Side-chain swaps in a minibinder for a Daphnia CUB domain

The target is a CUB domain-containing protein from the water flea Daphnia pulex, and the sequence used may be just one domain of it. The site is a face of beta strands and their adjoining loops, mixing hydrophobic, small polar and positively charged side chains.

Target sequence: MCSNVTSAGTGVVQSPNFPADYGNGFRTCKVTIVVPAGKKIRLEFTTFNLETRKGFIKVNDRNSTYLSGVTGNTFPAVVTTTSNTVLLQFTSASSTKSNSVTYNWQATYTAV

The binder has 74 residues and lays two helices across this face.

Starting binder: SSSSADAAALAEAEEFLRLIDEAEKKARAVYEALKEQKKKQGGDDDDDDDDDEDDAIKGYLPLWDQYISEIISS

All structures and binding changes described here are a computational model's predictions, and none comes from an experiment. Each mutant is compared with the parent sequence, meaning the best design so far, and every swap is in the binder.

The first mutant, E53→D in helix 2, leaves predicted binding about unchanged. The glutamate hydrogen-bonds to the target's loop residue S94 and rests against it. The shorter aspartate keeps the charge but only grazes target K54, A93 and S94, which suggests that the hydrogen bond is worth little. The parent keeps E53.

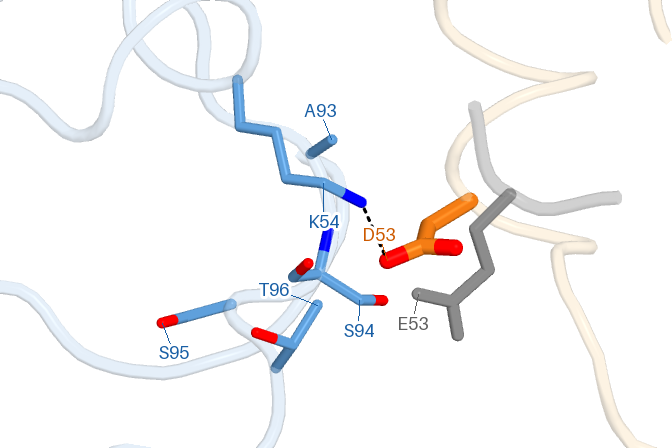
E53→D beside target K54, A93 and S94, with the old side chain in gray, the new one in orange and target residues in blue. Throughout, dashed lines are the polar contacts of just the one model drawn; a bond that most other predictions lack is treated as absent in the text.

Pairing F16→D with Y31→L, both in helix 1, gives a predicted loss. In the parent, F16 lies against target R62 and L87, and Y31 against target F26. The mutant has no reliable modelled pose, so its contacts are unknown. Aspartate could in principle pair with arginine but cannot cover a leucine as a ring does, and either swap may be responsible.

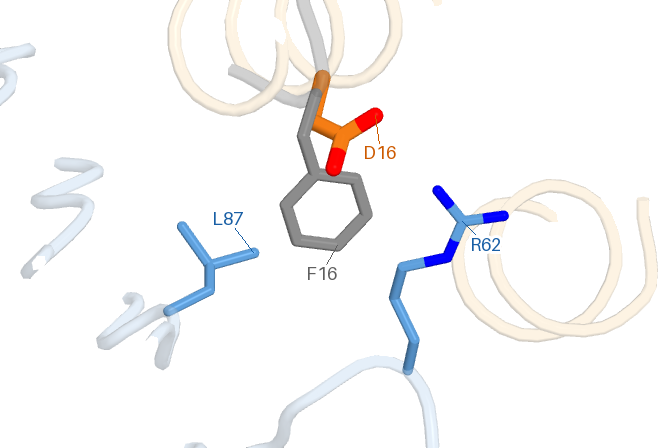
F16→D with target R62 and L87.

E12→P in helix 1 with Y60→H in helix 2 ranks worse. E12 only brushes target R62, whereas Y60 sits against target F26 and T91. The model cannot place this mutant with confidence. Proline tends to disrupt a helix and histidine offers less hydrophobic surface than tyrosine, so both are plausible causes.

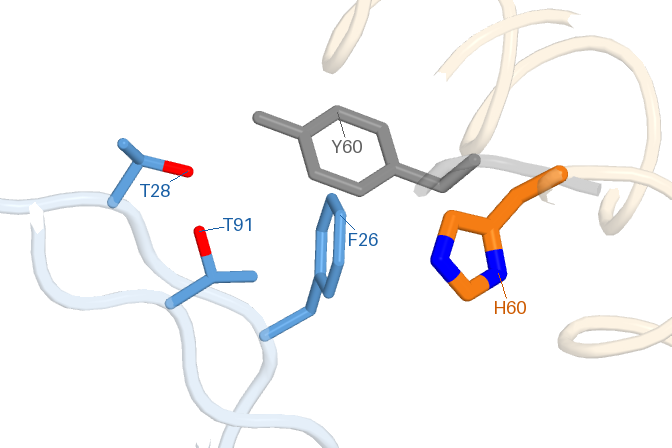
Y60→H, laid onto the parent's pose, with target F26, T28 and T91.

The combination of A9→K and F16→A is expected to reduce affinity. A9, in helix 1, makes only glancing contact with target V34 and N84. With no dependable pose, we can only infer that removing the F16 ring uncovers target L87, or that a long, charged lysine fits poorly in place of alanine.

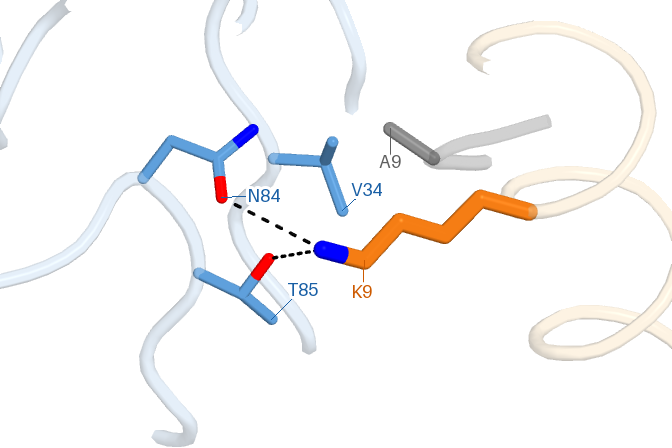
A9→K near target V34, N84 and T85.

With Y31→R and Y60→Q, predicted binding is reduced. Both tyrosines touch target F26, so this mutant trades two aromatic neighbors of an aromatic residue for flexible, polar chains. That could explain the loss, although the pose is uncertain and the swaps cannot be separated.

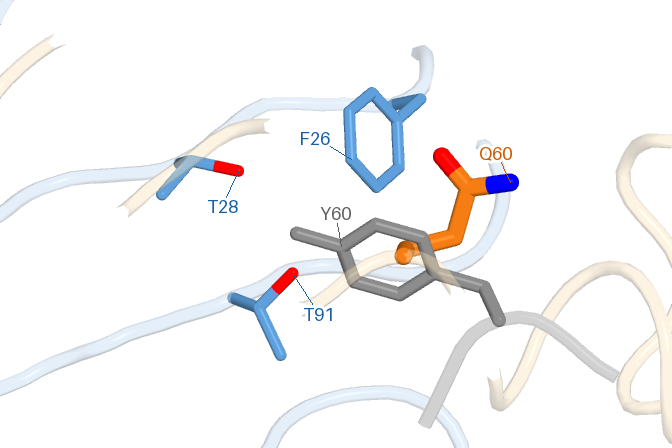
Y60→Q with target F26, T28 and T91.

L10→E, in helix 1, ranks about level with the parent. The leucine rests on target V5, a hydrophobic contact that glutamate would be expected to weaken. The tie hints that this contact is dispensable, but the mutant's pose is too uncertain to confirm it, and L10 stays.

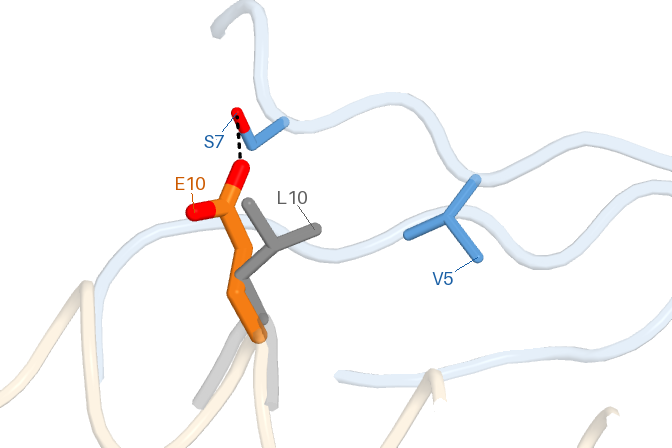
L10→E near target V5 and S7.

On its own, E12→I brings a predicted loss. The glutamate hardly touches target R62, and no trustworthy pose emerges for isoleucine, so contacts do not explain the result. One possibility is that a negative charge near the arginine helps even without close contact.

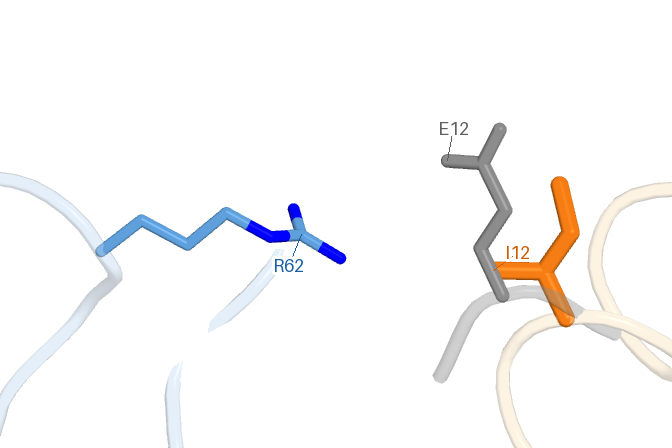
E12→I beside target R62.

A mutant carrying A9→H and F16→D is inferior by the score. It puts a bulkier residue near target V34 and N84 and removes the ring from target R62 and L87, and its placement is unresolved. Every mutant lacking F16 has now ranked worse, which points to the ring's value, though each also carries a second swap.

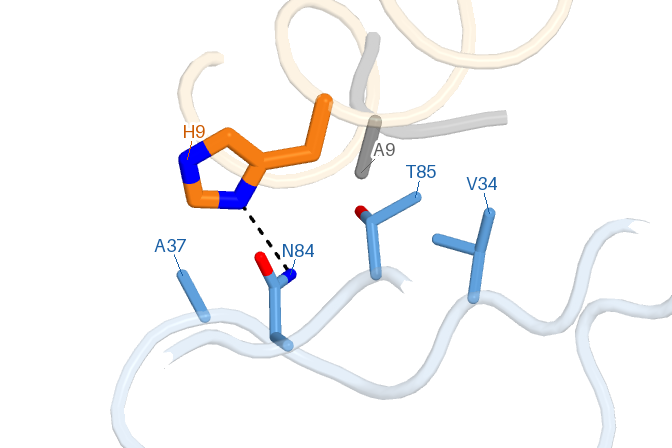
A9→H near target V34, A37, N84 and T85.

Making E53→R and D65→F together in helix 2 is expected to reduce affinity. In the parent, E53 hydrogen-bonds to target S94 and D65 forms a salt bridge with target K58. The new pose is unreliable, but phenylalanine cannot make that bridge, and arginine brings positive charge toward the loop bearing target K54. Both swaps may work against the site's basic character.

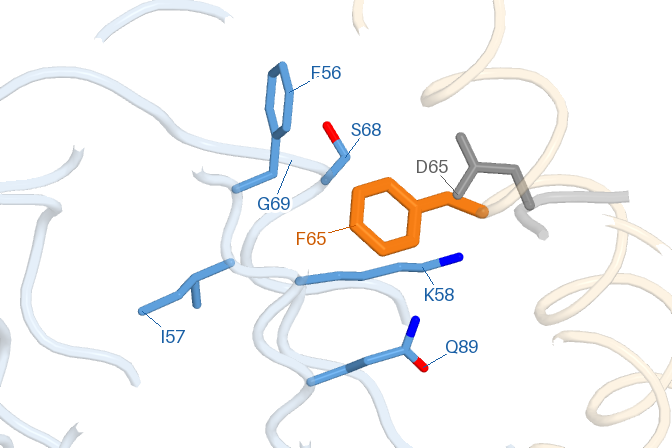
D65→F among target F56, K58, S68 and Q89.

For E12→D, predicted binding is essentially unchanged. Where glutamate made only faint contact, aspartate sits against target R62 and forms a salt bridge. Elsewhere, binder E53 picks up target A93 and binder W64 picks up target K58, while binder A13 leaves target T32. Set beside the isoleucine result, this suggests that an acid suits position 12, though a closer ion pair adds no clear benefit. E12 is retained.

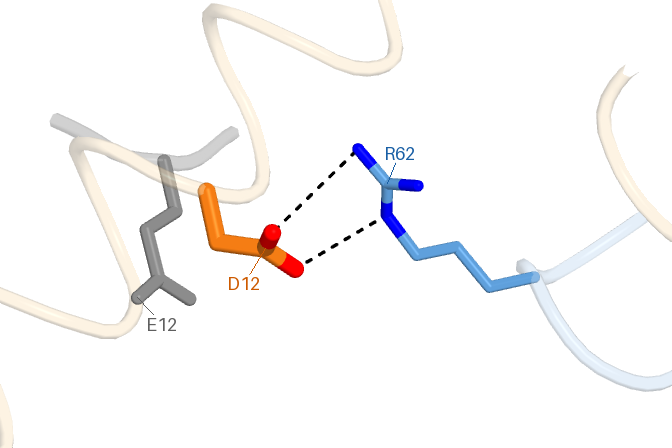
E12→D beside target R62.

E12→I combined with Y60→N ranks worse, and the model settles on no convincing pose. Asparagine is probably too small to reproduce the tyrosine's contact with target F26 and T91. However, E12→I already gives a predicted loss alone, so this mutant says little about position 60.

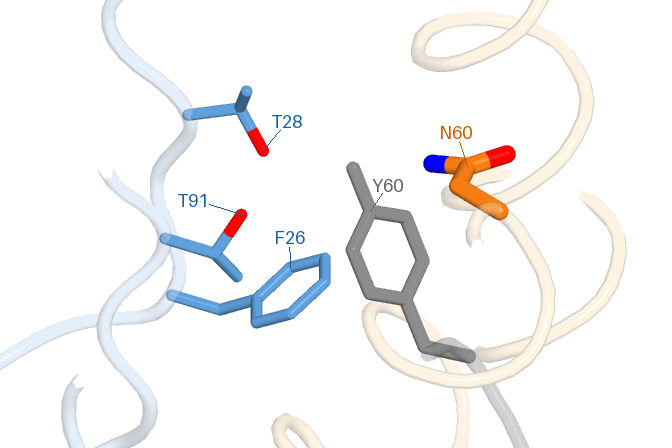
Y60→N, laid onto the parent's pose, with target F26, T28 and T91.

Swapping D6→W in helix 1 and I72→D in helix 2 produces a predicted loss. D6 skims target P36 and A37, while I72 lies against target N60, R62 and N63. The mutant cannot be positioned reliably. Tryptophan may be too bulky for its spot, or aspartate may lack the surface that isoleucine presents to those side chains.

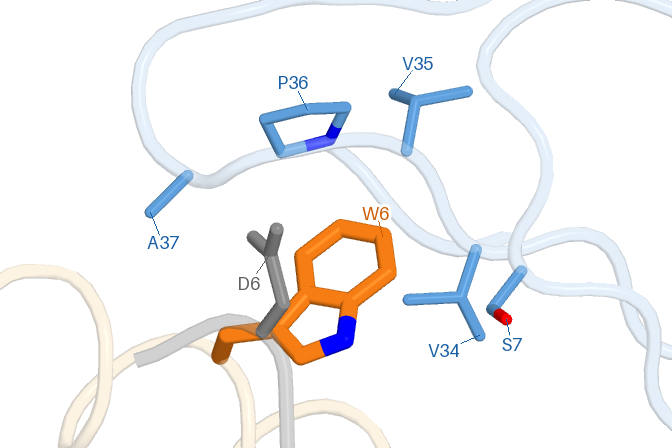
D6→W near target V34, P36 and A37.

Predicted binding is reduced for E24→K with D65→M. E24, in helix 1, touches target T28, and D65 pairs with target K58. One acid is reversed and the other neutralized, plausibly a poor match for a surface bearing K30 and K58, although the doubtful pose leaves this as inference.

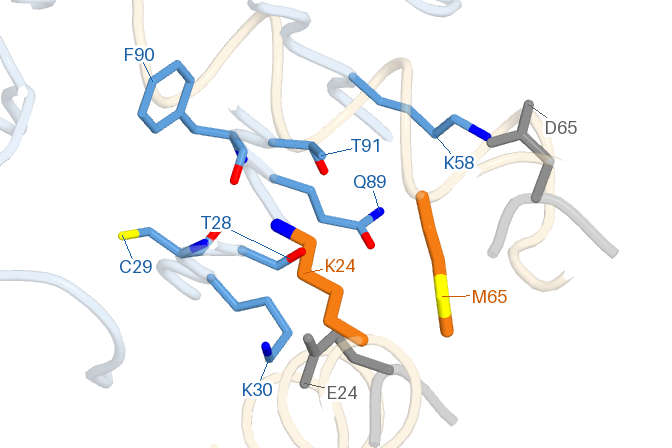
E24→K and D65→M, laid onto the parent's pose, with target T28, K30, K58 and Q89.

The single swap I57→F, in helix 2, gives a large predicted gain. Isoleucine touches target F26 and A93. Phenylalanine keeps these contacts and extends to target K54, F56, T91 and S92. The larger, flat ring appears to fill a hollow that isoleucine leaves partly empty, with aromatic neighbors on the target to lean against. Binder W64 also gains contact with target K58, and binder I72 with target S64, while binder A13 loses target T32. This mutant becomes the parent sequence.

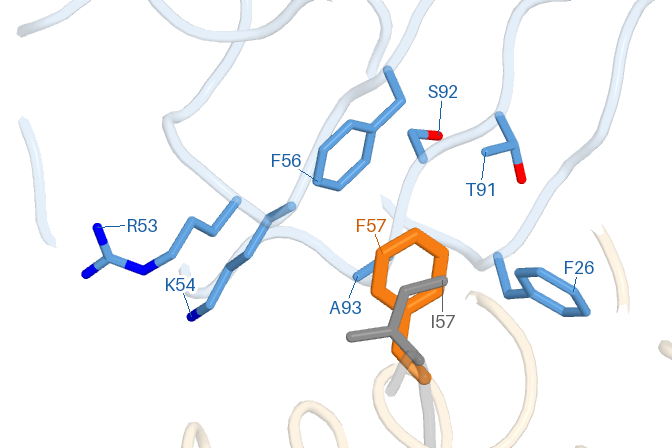
I57→F among target F26, K54, F56, T91, S92 and A93.

Against this new parent, A9→L with D65→Y ranks worse. Alanine lightly touches target V34, N84 and T85, but leucine finds no lasting partner. Tyrosine gives up the salt bridge to target K58 and lies on target G69 instead. Binder W64 loses its hydrogen bond to target Q89, and its new contacts with target F56 and I57, along with binder L17 reaching target T32, evidently do not compensate. Losing the salt bridge fits every mutant at position 65, though none changes that position alone.

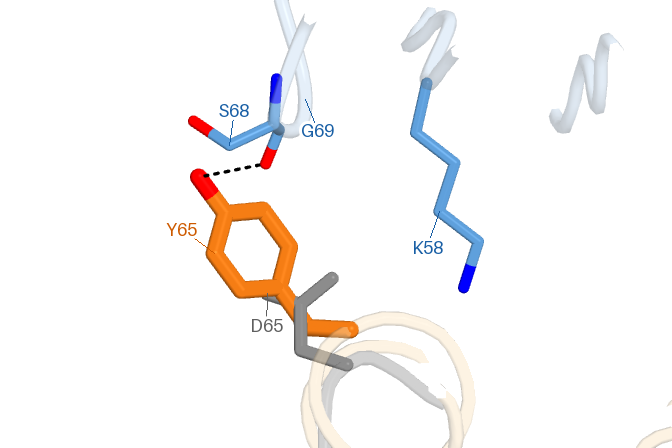
D65→Y with target K58, S68 and G69.

W64→F, in helix 2, makes no clear difference to predicted binding. Tryptophan covers target K58, Q89 and T91 and hydrogen-bonds to Q89. Phenylalanine, smaller and without a hydrogen-bond donor, keeps only the packing against Q89, while binder R28 gains a hydrogen bond to the backbone of target F26. Either ring seems acceptable here, and the parent keeps W64.

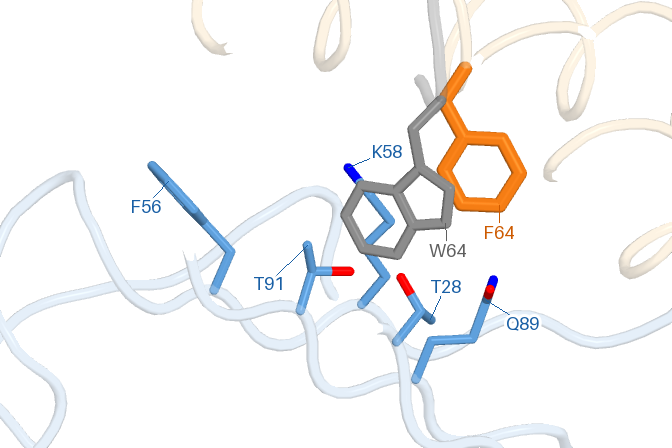
W64→F with target F56, K58, Q89 and T91.

Together, S3→N and I68→V are expected to enhance affinity. Position 3, near the start of helix 1, has no persistent contact with the target before or after. In helix 2, I68 only grazes target K58, N60 and Q89, whereas valine settles against K58. Binder W64 gains target F56 and binder S74 forms a backbone hydrogen bond to target R62, while binder L10 loses contact with target V34. The smaller valine may let the helix seat more closely, but neither swap is tested alone, so the credit cannot be assigned. Both are carried forward.

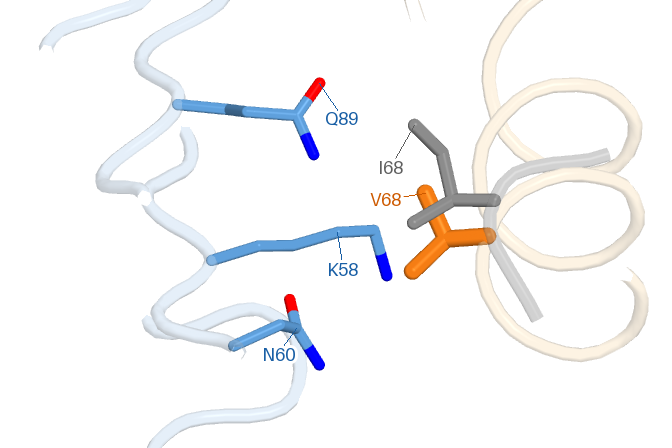
I68→V with target K58, N60 and Q89.

The best design overall therefore carries S3→N, I57→F and I68→V. It ranks far better than the starting binder, and its interface is predicted with confidence.

Final binder: SSNSADAAALAEAEEFLRLIDEAEKKARAVYEALKEQKKKQGGDDDDDDDDDEDDAFKGYLPLWDQYVSEIISS

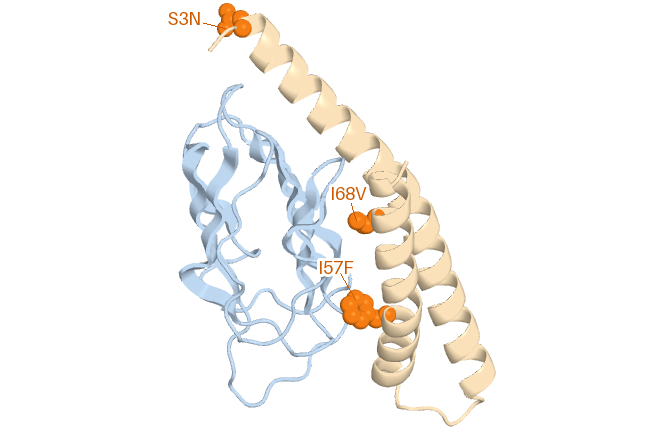
The final complex, with the target in pale blue, the binder in pale orange and the side chains that differ from the start as orange spheres.

For this target, the predictions most clearly favor phenylalanine at binder position 57, in the hollow lined by target F26, K54, F56, T91 and A93. They also support keeping binder Y31 and Y60 against target F26, F16 over target R62 and L87, and I72 near target N60 and R62, though this evidence comes only from paired swaps. Position 64 accepts tryptophan or phenylalanine, and valine at 68 is favored in company with asparagine at 3.

Around these hydrophobic contacts, the predictions favor acids facing the target's basic residues. In the final model, binder D21 and E24 pair with target K30, D54 with target K54, and D65 with target K58, and either acid serves at positions 12 and 53. The changes to avoid, as far as these mutants show, are replacing the interface aromatics with small or polar residues, neutralizing or reversing the acids near target lysines and arginines, and enlarging binder A9.